Designing a Nanobody Against Elongation Factor 1-beta

The target was elongation factor 1-beta from Hyperthermus butylicus.

Target sequence: MARVLVVTTVYPSSPEINLDELVEKIKSKLPSDYEITRYDKVPIAFGLNALKLYVIIPEESEGGTSKLEEILQSVEGVEEIEVEAVHRISEY

Starting nanobody, numbered sequentially along its chain: QLQLVESGGGLVQAGGSMRLSCAASGSIIGYAFGWHRQAPGKQRELVAAIFRRLTKYDDSVKGRFTISRDNTKNTVYLQMNSLKVEDTAVYYCARAYAITADTIYWGQGTQVTVSS

A model of the two together, with the target as the first chain:
Amino acid sequence: MARVLVVTTVYPSSPEINLDELVEKIKSKLPSDYEITRYDKVPIAFGLNALKLYVIIPEESEGGTSKLEEILQSVEGVEEIEVEAVHRISEY
Amino acid sequence: QLQLVESGGGLVQAGGSMRLSCAASGSIIGYAFGWHRQAPGKQRELVAAIFRRLTKYDDSVKGRFTISRDNTKNTVYLQMNSLKVEDTAVYYCARAYAITADTIYWGQGTQVTVSS
Repeated sequence: MARVLVVTTVYPSSPEINLDELVEKIKSKLPSDYEITRYDKVPIAFGLNALKLYVIIPEESEGGTSKLEEILQSVEGVEEIEVEAVHRISEY
Repeated sequence: QLQLVESGGGLVQAGGSMRLSCAASGSIIGYAFGWHRQAPGKQRELVAAIFRRLTKYDDSVKGRFTISRDNTKNTVYLQMNSLKVEDTAVYYCARAYAITADTIYWGQGTQVTVSS
């Protein structure tokens, strides 16, 4: 089963949001076949921060990343998201 | 050559309002902007910042100041309400690349004086 790595930047709705907690909220809404393998807290200038997510999803998803994007937008504390990259990966 | 031109400063009575403008000579899309201020004898401090729709405020101005931007006019604003004497300072607009800021461009500053 082929998988896809999606690299997504998530912009929080407030700088006071704890990004580690935001990741946990996101995890709770993801389907079981979606997996966050890594995340980074990315500094933006002037003390603003964003969240960079590395998410593995099934390749057969129609619409590509649309379901992931919809789920991310639905999470409280997410203002905006931006898909940076999509990489096909081989299964084991 | 990037230019940032602040305007809108001046004298205002305590409790009053004032709007500062920072006009950029080019597109502001993809950049983060900050308003900083420096009172006499004090260090320059961040007052507010904006990138896309994400905003941040110093605790001393939360609820009183609002940063915003107009991409069509390449302008960033600072709306200042309920002004206090301690808000008296030179206010500077600053721009940086988002994510990997390597150069901060500063405006010339505009004086805001709040009288009691």

All structures and binding effects described here were predicted by computation, and none was measured.

In the first step, the binder mutations A49F and F51L were together a likely setback. In the starting design, these CDR2 residues met a hydrophobic patch on the target, A49 lying against F46 and L48, and F51 against Y11 and I44. The mutant could not be placed reliably on the target, so its contacts were unknown. Phenylalanine may have crowded a space suited to alanine, or leucine may have covered less surface than a ring. The starting sequence remained the working design.

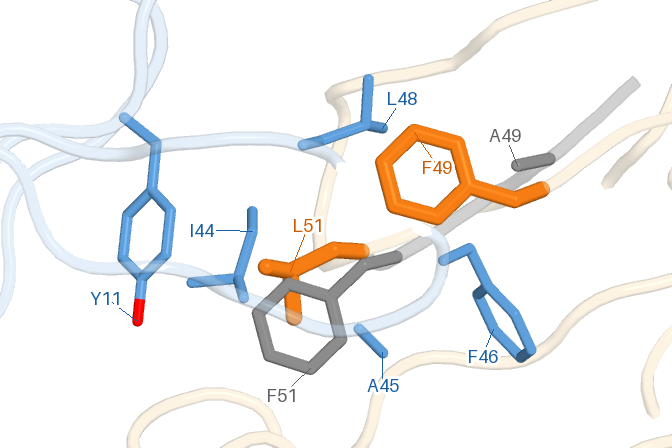
Binder mutations A49F and F51L, with old side chains in gray, new ones in orange, and target residues Y11, I44, F46 and L48 in blue. Throughout, dashed lines are the polar contacts of just the one model drawn; the text follows the consensus of the predictions, so the two can differ.

Placed in the working design, G34M, L54T and T55V seemed unfavorable to predicted binding. Binder L54 had rested against target P12, S14, P15 and L48, whereas G34 only grazed target F46, and T55 target P15 and L48. No dependable pose emerged. Threonine may have given up the leucine's nonpolar contact, or methionine may have lacked room beside F46. All three mutations were dropped.

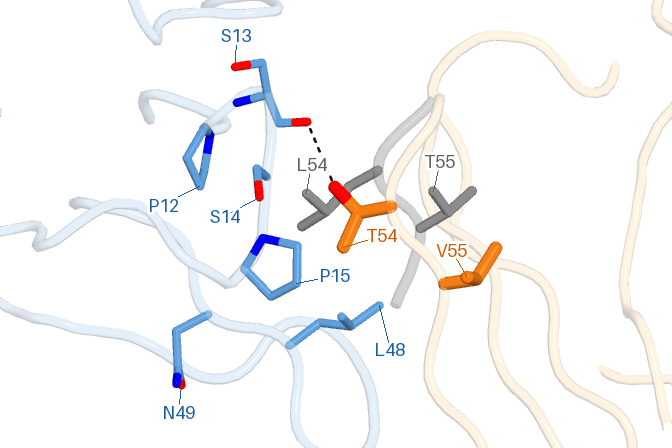
Binder mutations L54T and T55V, with target P12, S14, P15 and L48.

The next step introduced R52W, L54Q and R95V, and the computed outcome was essentially no change. Binder R52 had touched target Y11 and formed salt bridges with E80 and E82, while binder R95 had only brushed target F46. Tryptophan cannot form salt bridges, and glutamine is more polar than leucine, so a penalty would have been reasonable. With the mutant's pose uncertain, the contacts could not explain this tolerance. The working design stayed as it was.

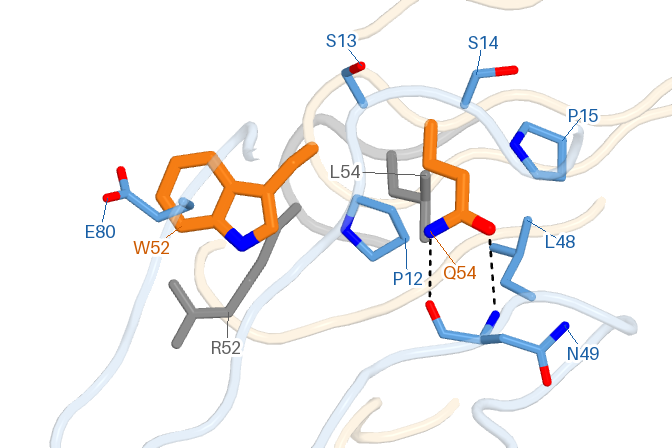
Binder mutations L54Q and R52W, with target P12, P15, L48 and E80.

The combination of G34I, A49L and I50W was likely a change for the worse. Binder G34 had been at the fringe of target F46, I50 at the fringe of target L48, and A49 in contact with both. Every replacement added bulk, which suggested crowding around this patch, although there was no trustworthy pose to confirm it. None was kept.

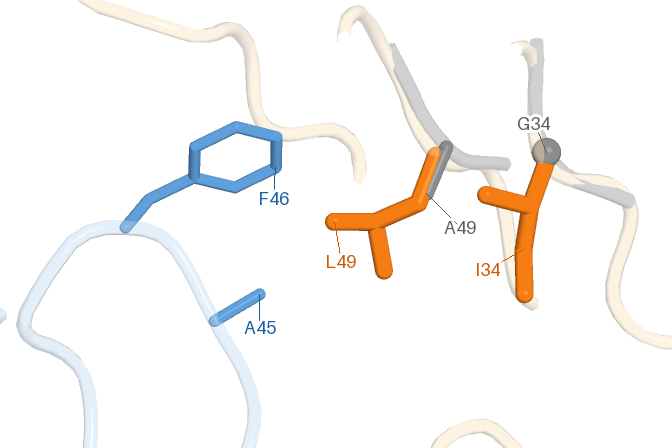
Binder mutations A49L and G34I near target A45 and F46, with the old binder laid onto the new pose.

K56Y and A101W, made together, appeared to weaken modelled binding. Binder K56 had lain against target P15 and G47 and hydrogen-bonded to the G47 backbone, while A101 in CDR3 had no consistent partner. Either large aromatic residue might have been hard to accommodate, but their positions could not be predicted with confidence. The pair was discarded.

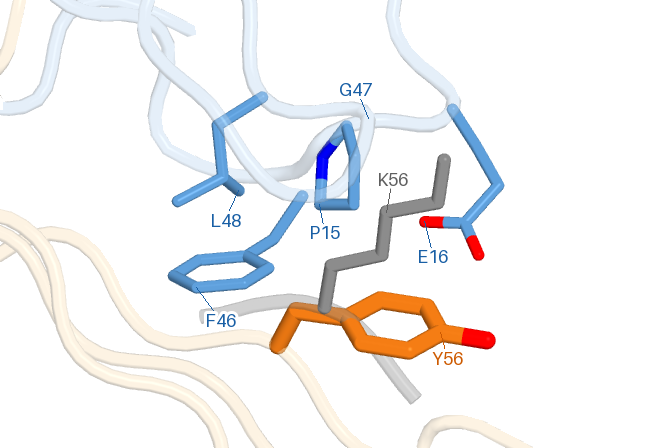
Binder mutation K56Y, with target P15, E16, F46, G47 and L48.

The binder then received F51Y and I99G, and the predicted result was an improvement. Y51 preserved the ring's contacts with target Y11 and I44. Position 99 exchanged packing against target V42 for a hydrogen bond between its own backbone and that of target I44. Glycine, having no side chain, plausibly let CDR3 approach this target strand more closely. Elsewhere, binder R53 gained a salt bridge to target E80, R52 stopped packing against that glutamate, and K56 lost its hydrogen bond to target G47. Both mutations entered the working design.

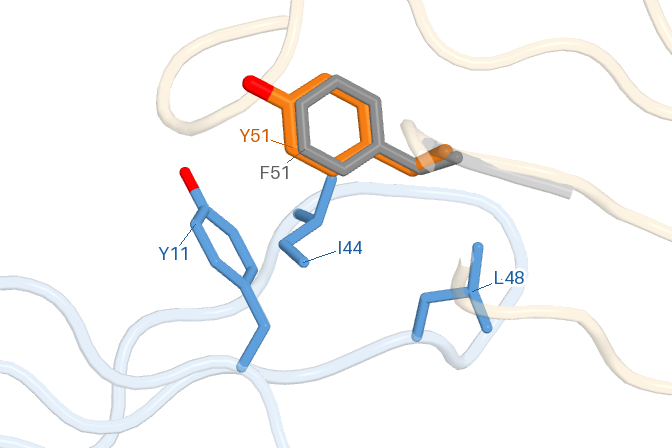
Binder mutation F51Y, with target Y11, I44 and L48.

Adding K56N, A98P and A101P was likely a wash. N56 retained the contact with target P15, P98 sat more fully against target I44 than alanine had, and P101 found no steady partner. Meanwhile, binder L54 lost contact with target S14, and binder D59 came close to the similarly charged target E16. Gains and costs may have cancelled, and the variant was set aside.

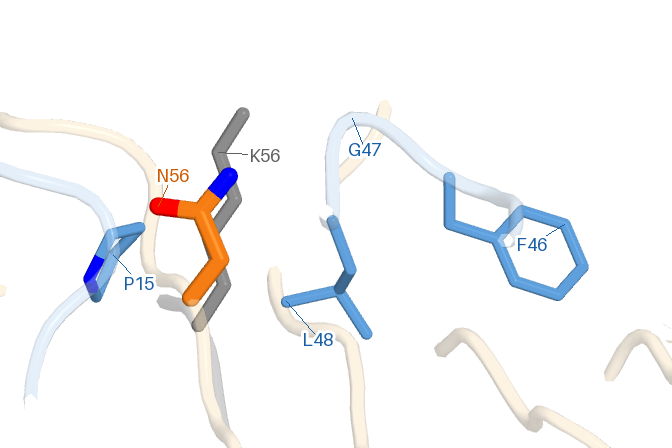
Binder mutation K56N, with target P15, F46, G47 and L48.

In the same working design, K56N with T100Q and I104P seemed inconsequential for predicted binding. N56 again met target P15, Q100 skimmed target I44, and P104 lay against target F46 as isoleucine had. Binder R52 regained its packing against target E80, and binder A101 reached target A45, but D59 again approached target E16. The extra contacts brought no clear benefit, and this set was not adopted.

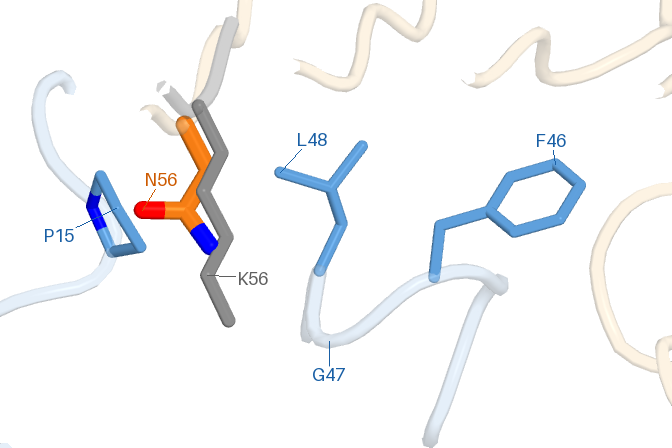
The K56N mutation in the binder, beside target P15, F46, G47 and L48.

K56N was next combined with Y97V and A101P, and computed binding improved. N56 still touched target P15, and V97, like the tyrosine before it, made only glancing contact with target I44. P101, however, now settled against target P43 and A45. The gain came even though binder A49 lost contact with target F46 and R53 lost its salt bridge to target E80. This variant differed from the earlier K56N, A98P and A101P set only at positions 97 and 98, so valine followed by alanine may have shaped CDR3 to bring the proline onto the strand. All three mutations were carried forward.

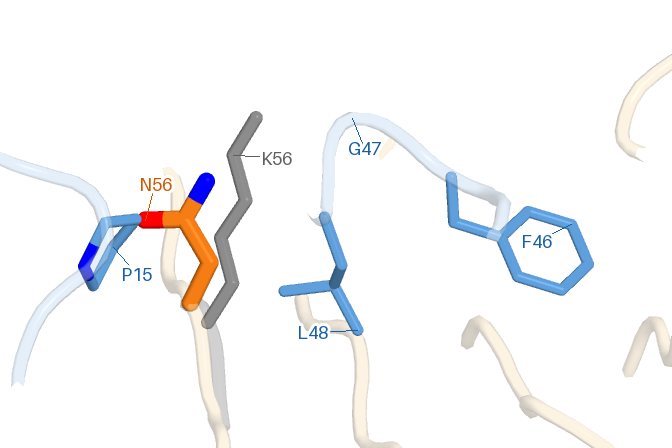
Target P15, F46, G47 and L48 around the binder mutation K56N.

F33Y, A98P and I104P were together a likely improvement. Their own contacts changed little: Y33 remained marginal to target F46, P98 remained marginal to target I44, and P104 took over isoleucine's packing against F46. The differences appeared around CDR2, where A49 returned to target F46 and N56 formed a hydrogen bond to that residue's backbone. Binder L54 traded target S14 and L48 for Y11, and A49 also left L48. Proline restricts backbone motion, so a stiffer CDR3 may have helped, but each of these prolines had already appeared in a neutral set, and no single mutation could be credited. The three joined the working design.

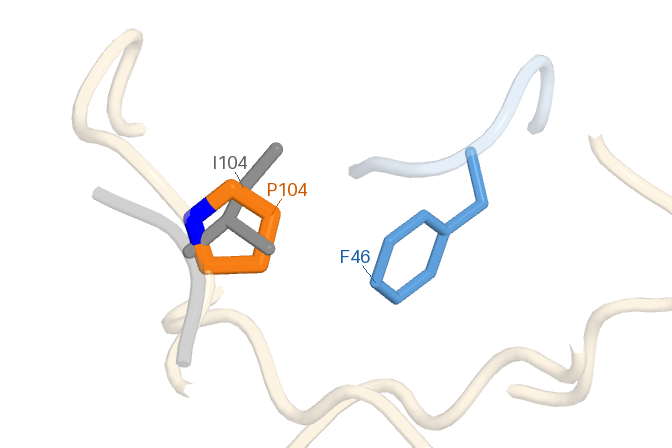
Binder mutation I104P, with target F46.

The reversions Y33F and P104I appeared to be unfavorable to modelled binding. F33 stayed at the edge of target F46, I104 lay against it, and binder P98 even gained contact with target I44, so the contacts did not explain the decline. The comparison did suggest that A98P alone could not account for the previous gain, and that Y33, P104 or both contributed. Both were retained.

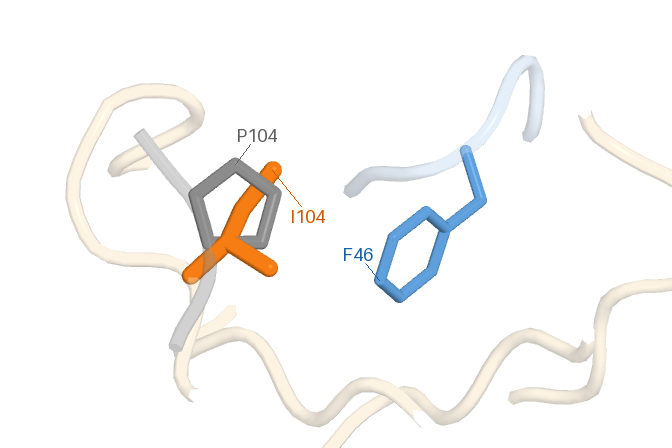
Binder mutation P104I, with target F46.

Another step made the mutations Y33K and V97Y, and the expected effect on binding was a decline. Before and after, position 33 made only slight contact with target F46, and position 97 with target I44. The cause may therefore have been within the binder, where removing a ring at 33 or restoring one at 97 could alter how the loops were supported. The working design was unchanged.

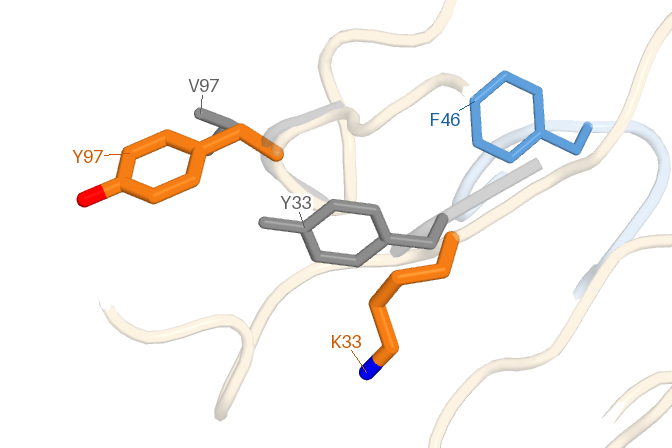
Binder mutations Y33K and V97Y, with target F46.

Pairing Y33F with Y51H was likely a setback. H51 still met target Y11 and I44, and F33 still brushed target F46. However, binder N56 lost both its hydrogen bond to the target F46 backbone and its contact with L48. Binder L54 shifted from target Y11 to P12 and S14, and A49 regained target L48. The smaller, more polar histidine may have reseated CDR2, but this was also the third unfavorable variant in a row to remove Y33, so either mutation could have been responsible. Neither was kept.

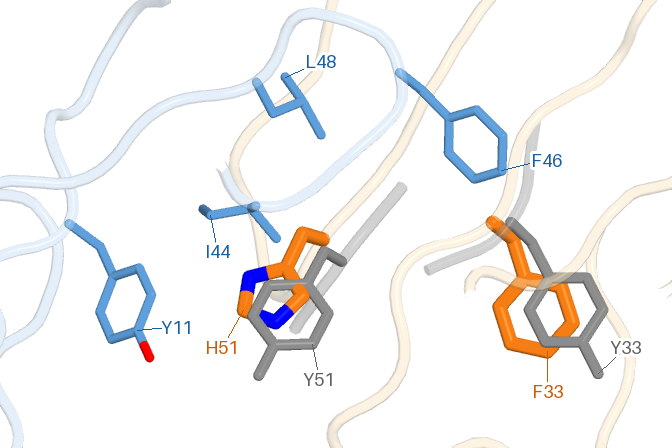
Binder mutations Y51H and Y33F, with target Y11, I44, F46 and L48.

Y51F and T103N seemed to make little difference to predicted binding. F51 covered target Y11 and I44 as tyrosine had, and position 103 had no lasting target contact in either form. Binder G99 gained a backbone hydrogen bond to target P43, and P101 picked up contact with target A45, without evident benefit. The hydroxyl of Y51 thus looked dispensable, hinting that I99G had mattered more in their shared step. This pair was not adopted.

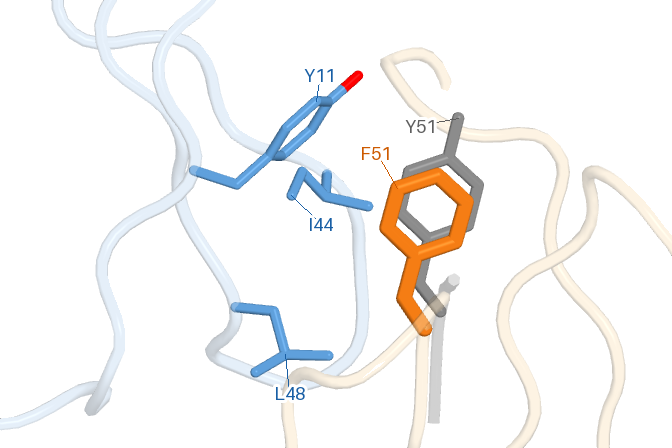
Binder mutation Y51F, with target Y11, I44 and L48.

The best design overall carried F33Y, F51Y, K56N, Y97V, A98P, I99G, A101P and I104P. It was predicted to bind far better than the starting nanobody, with moderate confidence in the modelled interface.

Final sequence: QLQLVESGGGLVQAGGSMRLSCAASGSIIGYAYGWHRQAPGKQRELVAAIYRRLTNYDDSVKGRFTISRDNTKNTVYLQMNSLKVEDTAVYYCARAVPGTPDTPYWGQGTQVTVSS

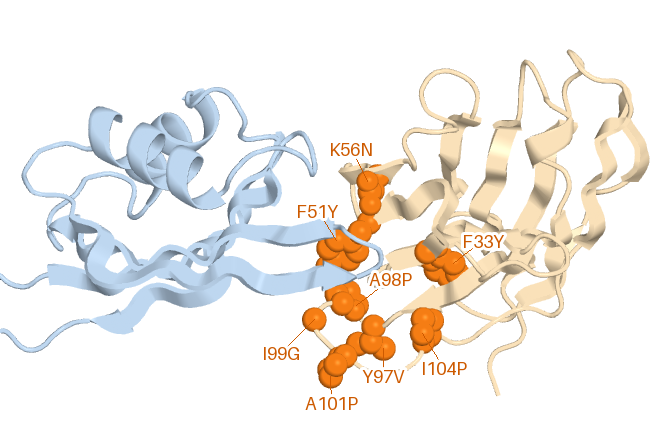
The final complex, with the target in pale blue, the binder in pale orange, and side chains that differ from the start as orange spheres.

Taken together, the predictions favored a binder that enclosed target F46 with A32, H36, L46, A49, A94, A96 and P104, a lining of mostly small or nonpolar side chains. Beside this pocket, they favored phenylalanine or tyrosine at binder position 51 against target Y11 and I44, with L54 also meeting Y11 and the short polar N56 reaching the F46 backbone. Positive charges on binder R52, R53 and K62 complemented target E80 and E82, E79, and E16, respectively, although one variant lost R52 at no clear cost.

In CDR3, the predictions favored glycine at 99, bonding backbone to backbone with target I44, in the company of V97 and prolines at 98, 101 and 104. They disfavored combinations that put bulky residues at binder positions 34, 49 or 56, placed leucine or histidine at 51, or removed Y33. Because every step changed several residues, these preferences applied most securely to the combinations tried.